# Antibody variants against CcmA

The target is cell shape determination protein CcmA from Roseobacteraceae: MADYKTSSSPSAPSQTERKRSTFADDLRIEGNITCEGILEFGGQLTGDLTADAVVLTPTARVKGSVRARQLTIEGKLEGDVTAMHVSIKTGARVMASVAYDRLDIASGAQVEGAYSRVDAGKFKL

The starting antibody Fv, numbered sequentially along each chain, is: VH: EVQLVQSGAEVKKPGASVKVSCKASGYTFTDHDMHWVRQAPGQGLEWIGYIRTEDGVTTYARKFQGRVTMTADTSTSTVYMELSSLRSEDTAVYYCARLKHMSHWSFAYWGQGTLVTVSS VL: DVQVTQSPSSLSASVGDRVTITCRSSQSLEDEDFFVSLSWYLHKPGKAPQLLIYEVSNRASGVPDRFSGSGSGTDFTLTISSLQPEDFATYYCQQYYRFTWTFGQGTKVEIK

Predicted starting complex, target first:
Amino acid sequence: MADYKTSSSPSAPSQTERKRSTFADDLRIEGNITCEGILEFGGQLTGDLTADAVVLTPTARVKGSVRARQLTIEGKLEGDVTAMHVSIKTGARVMASVAYDRLDIASGAQVEGAYSRVDAGKFKL
Amino acid sequence: EVQLVQSGAEVKKPGASVKVSCKASGYTFTDHDMHWVRQAPGQGLEWIGYIRTEDGVTTYARKFQGRVTMTADTSTSTVYMELSSLRSEDTAVYYCARLKHMSHWSFAYWGQGTLVTVSS
Amino acid sequence: DVQVTQSPSSLSASVGDRVTITCRSSQSLEDEDFFVSLSWYLHKPGKAPQLLIYEVSNRASGVPDRFSGSGSGTDFTLTISSLQPEDFATYYCQQYYRFTWTFGQGTKVEIK
């Protein structure tokens, strides 16, 4: 059931209902990560990553596919990205085929690969 | 079991186009990209490019940029590769292929191949 | 552009022989900025290629343990410890680097 704030209080965000998982920089994972909330990842991942919101912190090294509604990249990513909002921050290294609705690339980011805007209405997490 | 089944052999004249199909089964079609690789007679394997089946985003090898077009039809789980302005050196067996997984970048599954012959 | 070269181009061997094929890439596996991957395939005329080894040394599903891969840097080896009749084929190495899949020119293994 949605927030009982009857449609209705657009001034009150609902973000407090999402759980947050935080992975430090010393983790090495071979496999897939799936979560429904916010994922802050700073380790090494070989595999796929799916979450509602993903932050790849500056130490992150991800090899595989990332799927999220919101994706912030401060670290290294190589593979495929499907996300509604992609934000690539200064210092990030992104070699990816990226499908997005909104894209922000900060000055000083290193990006390569195919970038294509896709219909947000077809996005499924 | 993953299966990739391709359309039959084609004979084309120089300057024409060819469209090869690849029907996938045994897995969720939109979970995996589809690649194309070819082998000309007496030659090695040559990567052409791939399409993301979920959204149609493509990446082509530089040699084929401007001559190749890939499309995907999710309702039939089928990928198409069209190669235009054919030349005799485009005579080859064309394979669709799928990676084991995006994080490993190795072709674990292959179609049976489609011979395209370009001759006058 | 990445160059991938196999050696030898062909060889003749008997059933039971140990066979070694080498692959050299102009791009080192140890790249601090981008991922690099190396794979081996078997290819017989009239059939689709078959993945043998991925990520240098991992056997693909269903591949017999007589096949092994090794290497580092720019130099890689496929070894067949005891050649079987079904192993007479052409073998390819393949490197992935920065959205480019590059195959070696192939090594044909023939019956002596």

Every structure here is predicted, and every binding outcome is computed from those structures rather than measured.

## The CDR3 loops and their neighbours

What do heavy S103D, light F34L and light F99N do to complex formation? Heavy S103 rests against target T46 and K63, light F34 against target M95, and light F99 across target G79, M95, A96 and S97.

Complex formation is predicted to be strongly disfavoured, so the starting design remains the incumbent, our best so far. No reliable pose emerges. Losing two rings around target M95 may hurt, but no substitution can be singled out.

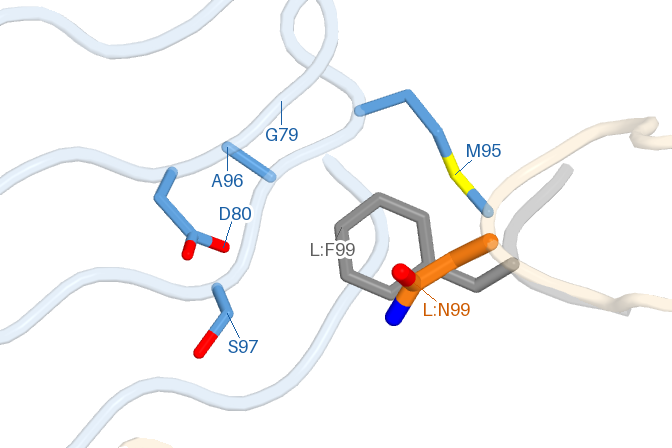
Light F99N, overlaid on the earlier pose, with the old side chain gray, the new one orange, and target G79, M95, A96 and S97 blue. In every panel, a dashed line is a polar contact in that particular model; the description keeps to bonds found in a majority of the models.

Is a variant with heavy V57T, light R98N and light F99Y predicted to bind more tightly or more loosely? Heavy V57 touches target S116, while light R98 joins light F99 against target M95 and forms a salt bridge with target E112.

Much more loosely, the prediction says, and the incumbent stays. With no dependable pose, the loss of that charge pair is only one possible cause.

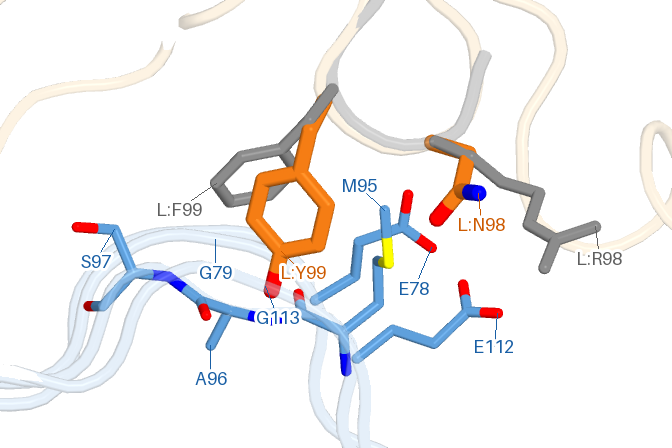
Light F99Y and R98N, overlaid on the earlier pose, near target M95, S97 and E112.

Would heavy D33N, M102P and S103G improve our hit? Heavy D33 sits near the like-charged target D80, heavy M102 covers target G64, G79 and D80, and heavy S103 meets target T46 and K63.

Yes, a large predicted improvement, and all three carry forward. Heavy N33 hydrogen-bonds to target D80, which also gains a salt bridge from heavy R52. Heavy P102 settles against target G47, D48 and G64, heavy G103 makes only glancing contact, and heavy H104 reaches target T46. Relieved repulsion and a reshaped loop may both contribute.

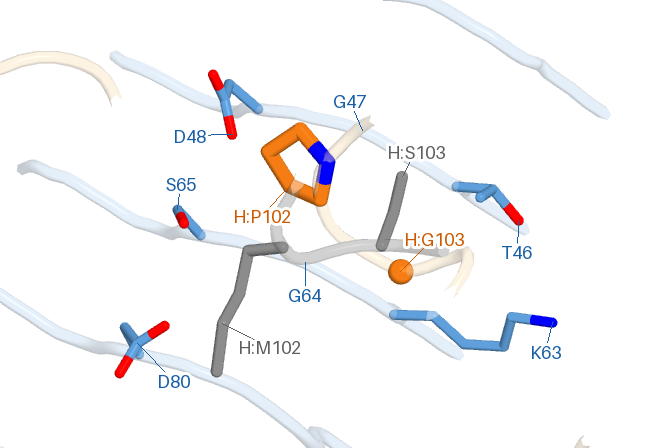
Heavy M102P and S103G beside target T46, G47, D48, K63 and G64.

## Heavy CDR2 and the surface around target S97

How do heavy R52K, heavy P102N and light F99Y affect complex formation? Besides pairing with target D80, heavy R52 hydrogen-bonds to target T82 and S97 and the backbone of V81 and S97. Heavy P102 lies by target D48, and light F99 by target M95.

The complex is predicted to be far less favoured, and the incumbent holds. Heavy N102 adds hydrogen bonds to target D48 and S65, and light Y99 to the target backbone. But heavy K52 keeps only the backbone bond to target S97, a loss the new bonds may fail to offset.

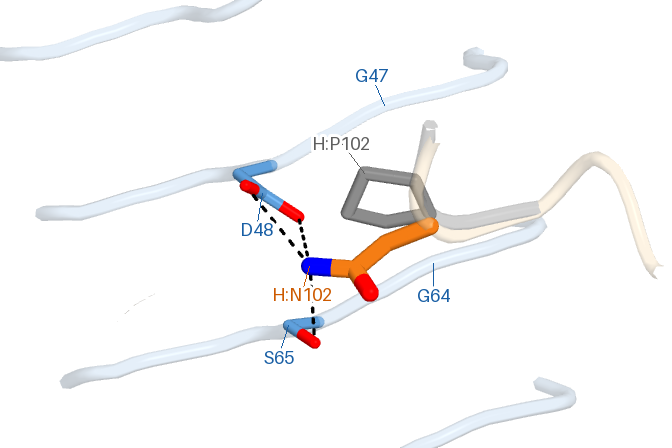
Heavy P102N among target G47, D48, G64 and S65.

Is predicted binding tighter or looser with heavy R52M and D55Y? The arginine holds its polar network, while heavy D55 only grazes target T82 and A99.

Neither: predicted binding is about the same, so the incumbent stays. Heavy M52 lies against target D80 and S97 without hydrogen bonds. Heavy Y55 spreads over target T82, A99, V118 and F123 and bonds to the backbone of target K124, perhaps compensating for the missing arginine.

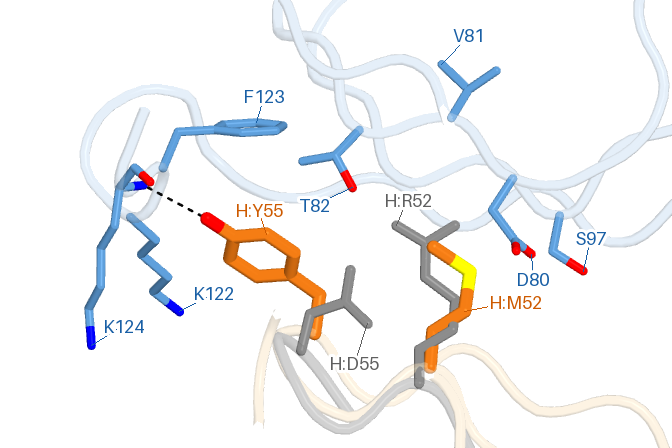
Heavy R52M and D55Y with target D80, T82, S97, F123 and K124.

## The light chain's aromatic contacts

Would light F34I improve on the incumbent? This phenylalanine currently leans on target M95 and E112.

No, it is a predicted setback and is dropped. Light I34 sits by target R61 and K63 instead, and the loop loses backbone hydrogen bonds to target K76 and E78. The flat ring probably positions the loop in a way branched isoleucine cannot.

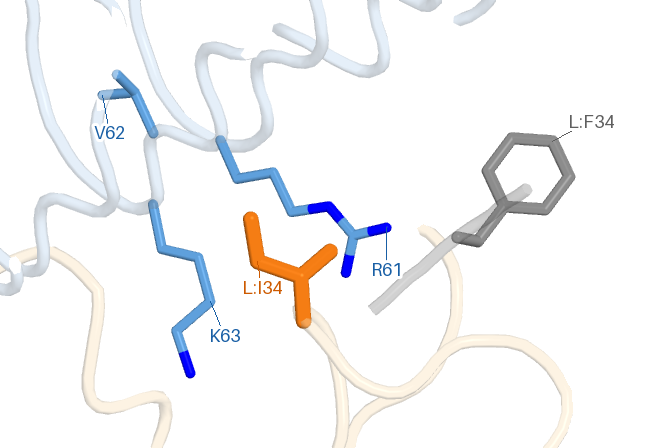
Light F34I near target R61, V62 and K63, with the old binder overlaid on the new pose.

What happens to complex formation with heavy N33G, light Y96H and light F99L? Heavy N33 hydrogen-bonds to target D80 and light Y96 to target E78, while light F99 covers the patch around target M95.

It is predicted to be essentially unaffected, and the incumbent remains. Both hydrogen bonds disappear, as does the heavy R52 salt bridge. Light L99 still touches target M95 and A96, and fresh light-chain packing against target E78, R93 and M95 may balance the losses.

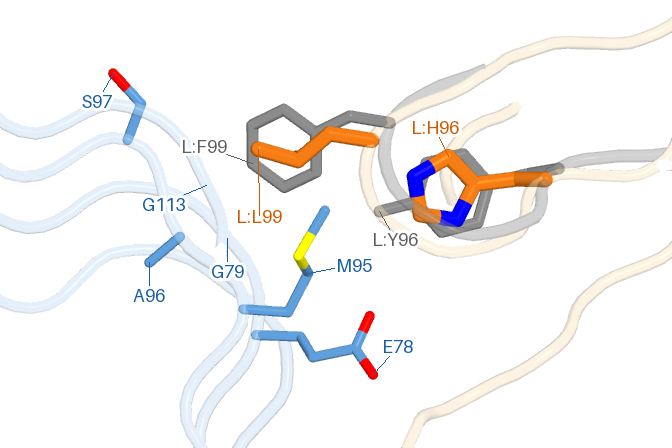
Light F99L and Y96H beside target E78, M95 and A96.

Does light F35R tighten or loosen the modelled grip? Light F35 lies against target R61, K63, K76 and E78, and its backbone bonds to that glutamate.

Neither, by prediction, so it is not adopted. Light R35 merely brushes target K63, unsurprising for like charges. New contacts, from heavy W105 to target E78 and G79 and from light D31 to target R93, may make up the difference.

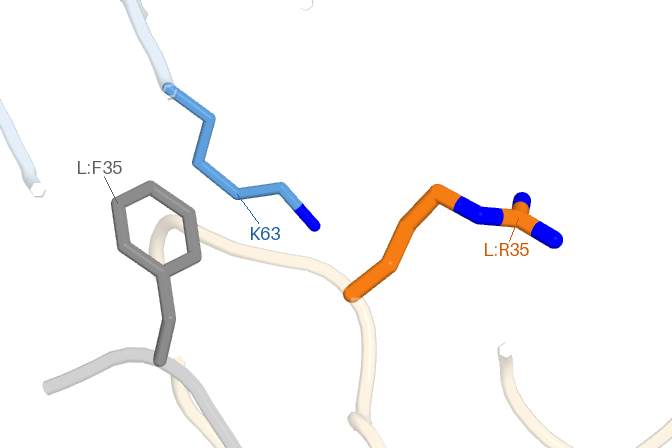
Light F35R beside target K63, with the old binder overlaid on the new pose.

## Heavy CDR2 and light CDR1

Would heavy R52K alone give us a better hit? It keeps the positive charge at the position contacting target D80, V81, T82 and S97.

No, the prediction is a step backward, and arginine stays. Lysine touches target D80 and S97, but of the polar network only the backbone bond to S97 survives. Charge alone seems insufficient: arginine's broad tip can donate hydrogen bonds across a wider span.

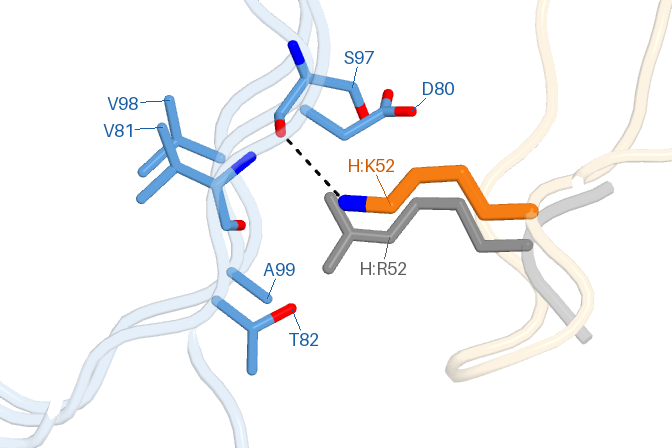
Heavy R52K facing target D80, V81, T82 and S97.

How does the complex fare with heavy V57A, light D33S and light F34N? Heavy V57 contacts target S116, light D33 skims target K76, R93 and Q110, and light F34 meets target M95 and E112.

Its formation is predicted to be heavily disfavoured, leaving the incumbent in place. No trustworthy pose explains why, though losing the light F34 ring is a suspect, given the isoleucine result.

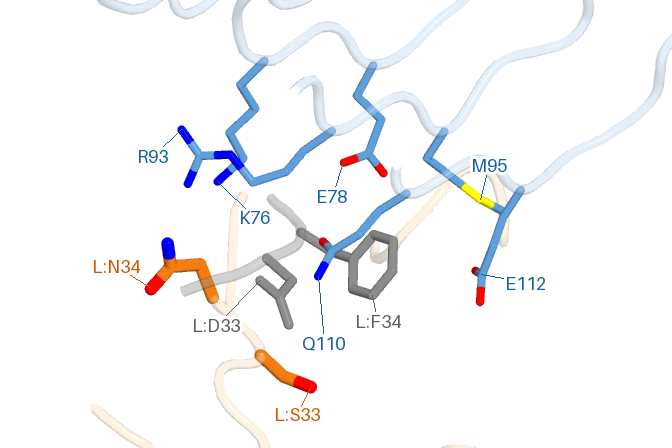
Light F34N and D33S, overlaid on the earlier pose, near target K76, R93, M95 and E112.

Is the heavy R52F variant expected to bind more tightly or more loosely? It puts a ring where arginine hydrogen-bonds to target V81, T82 and S97.

Far more loosely, according to the prediction, so it is set aside. No convincing pose forms. Methionine also lacks those bonds, but it is flexible and comes with heavy D55Y, whereas the rigid ring may fit poorly and has nothing to compensate.

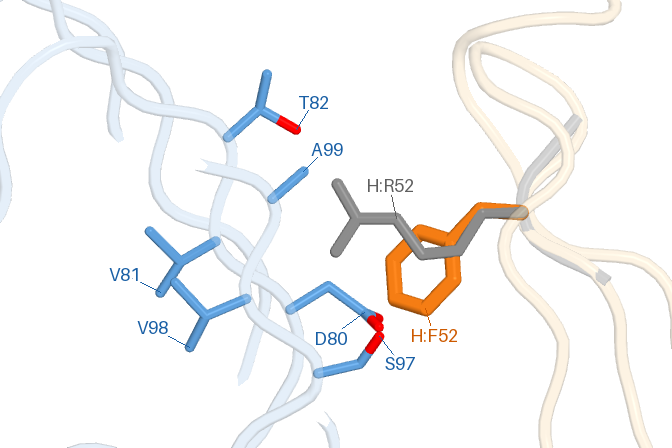
Heavy R52F, overlaid on the earlier pose, by target D80, V81, T82 and S97.

## Around target M95, K63 and S97

Would switching to light F99M improve our hit? The existing ring spans target G79, M95, A96 and S97.

Yes, a predicted improvement, and this variant becomes the incumbent. Light M99 retains target M95, A96 and S97, while light F34 gains contact with target E78 and light R98 with target M95. A flexible hydrophobic chain plausibly lets its neighbours settle closer.

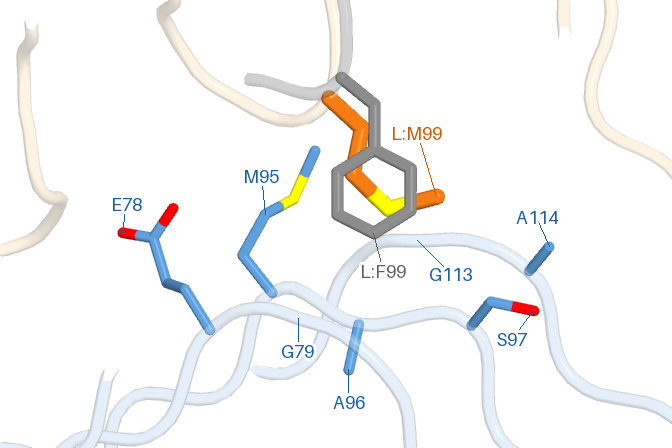
Light F99M against target G79, M95, A96 and S97.

What do heavy Y50F and light F35E mean for complex formation? Heavy Y50 hydrogen-bonds to target D80, and light F35 lies among target R61, V62, K63, K76 and E78.

Formation is predicted to be favoured, and both carry forward. Heavy F50 rests on target S97. Light E35 keeps the backbone bond to target E78 and forms a salt bridge with target K63, while light D33 gains one with target K76. An acid likely suits this basic patch, although the two substitutions' effects cannot be separated.

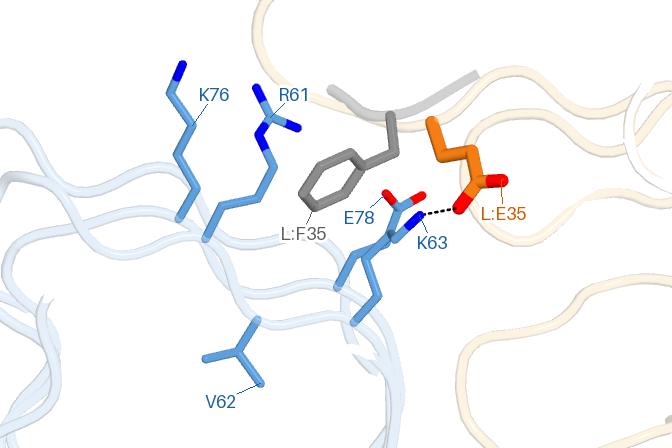
Light F35E among target R61, K63, K76 and E78.

Is computed binding tighter or looser with heavy R52N, heavy G103Q and light D33P? Heavy R52 bonds to target V81, T82 and S97, and heavy G103 skirts target T46, K63 and G64. Light D33 pairs with target K76 and R93, and its backbone bonds to target R61.

Predicted binding is much looser, and the incumbent stands. Without a credible pose, lost hydrogen bonds, lost salt bridges and crowding at heavy 103 all remain possible causes.

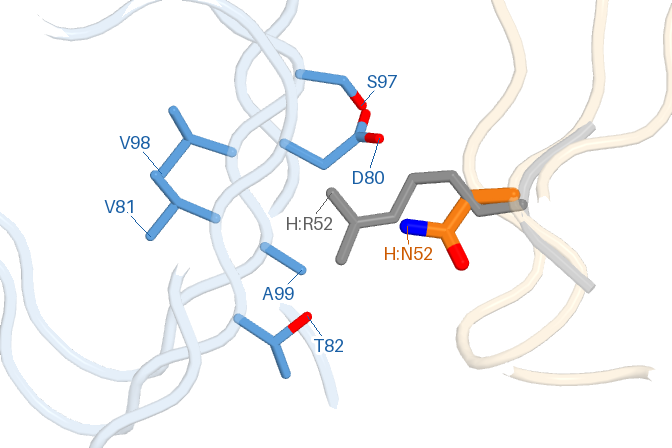
Heavy R52N, overlaid on the earlier pose, near target V81, T82 and S97.

## What CcmA wants from a binder

The best design carries heavy D33N, Y50F, M102P and S103G with light F35E and F99M, and is predicted to bind far better than the start: VH: EVQLVQSGAEVKKPGASVKVSCKASGYTFTDHNMHWVRQAPGQGLEWIGFIRTEDGVTTYARKFQGRVTMTADTSTSTVYMELSSLRSEDTAVYYCARLKHPGHWSFAYWGQGTLVTVSS VL: DVQVTQSPSSLSASVGDRVTITCRSSQSLEDEDFEVSLSWYLHKPGKAPQLLIYEVSNRASGVPDRFSGSGSGTDFTLTISSLQPEDFATYYCQQYYRMTWTFGQGTKVEIK

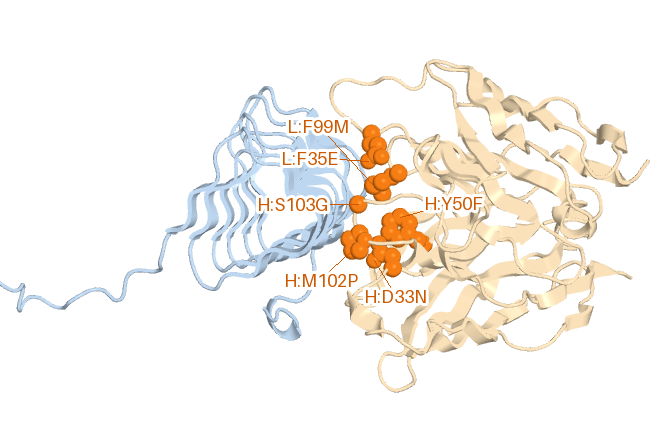
The final complex, with the target pale blue, the binder pale orange, and side chains that differ from the start as orange spheres.

On the heavy chain, the predictions favour arginine at 52, hydrogen-bonding to target V81, T82 and S97. They also favour, as a group, a neutral heavy 33 beside target D80 and compact proline and glycine at heavy 102 and 103.

On the light chain, they favour phenylalanine at 34 and flexible, hydrophobic methionine at 99 around target M95, with light R98 retained opposite target E112. Acids at light 33 and 35 complement target K63, K76 and R93, though light E35 is only assessed alongside heavy F50.

The clearest things to avoid are lysine or phenylalanine at heavy 52 and isoleucine at light 34. Polar replacements at light 99 also warrant caution, although they appear only in combinations, each predicted to bind much worse.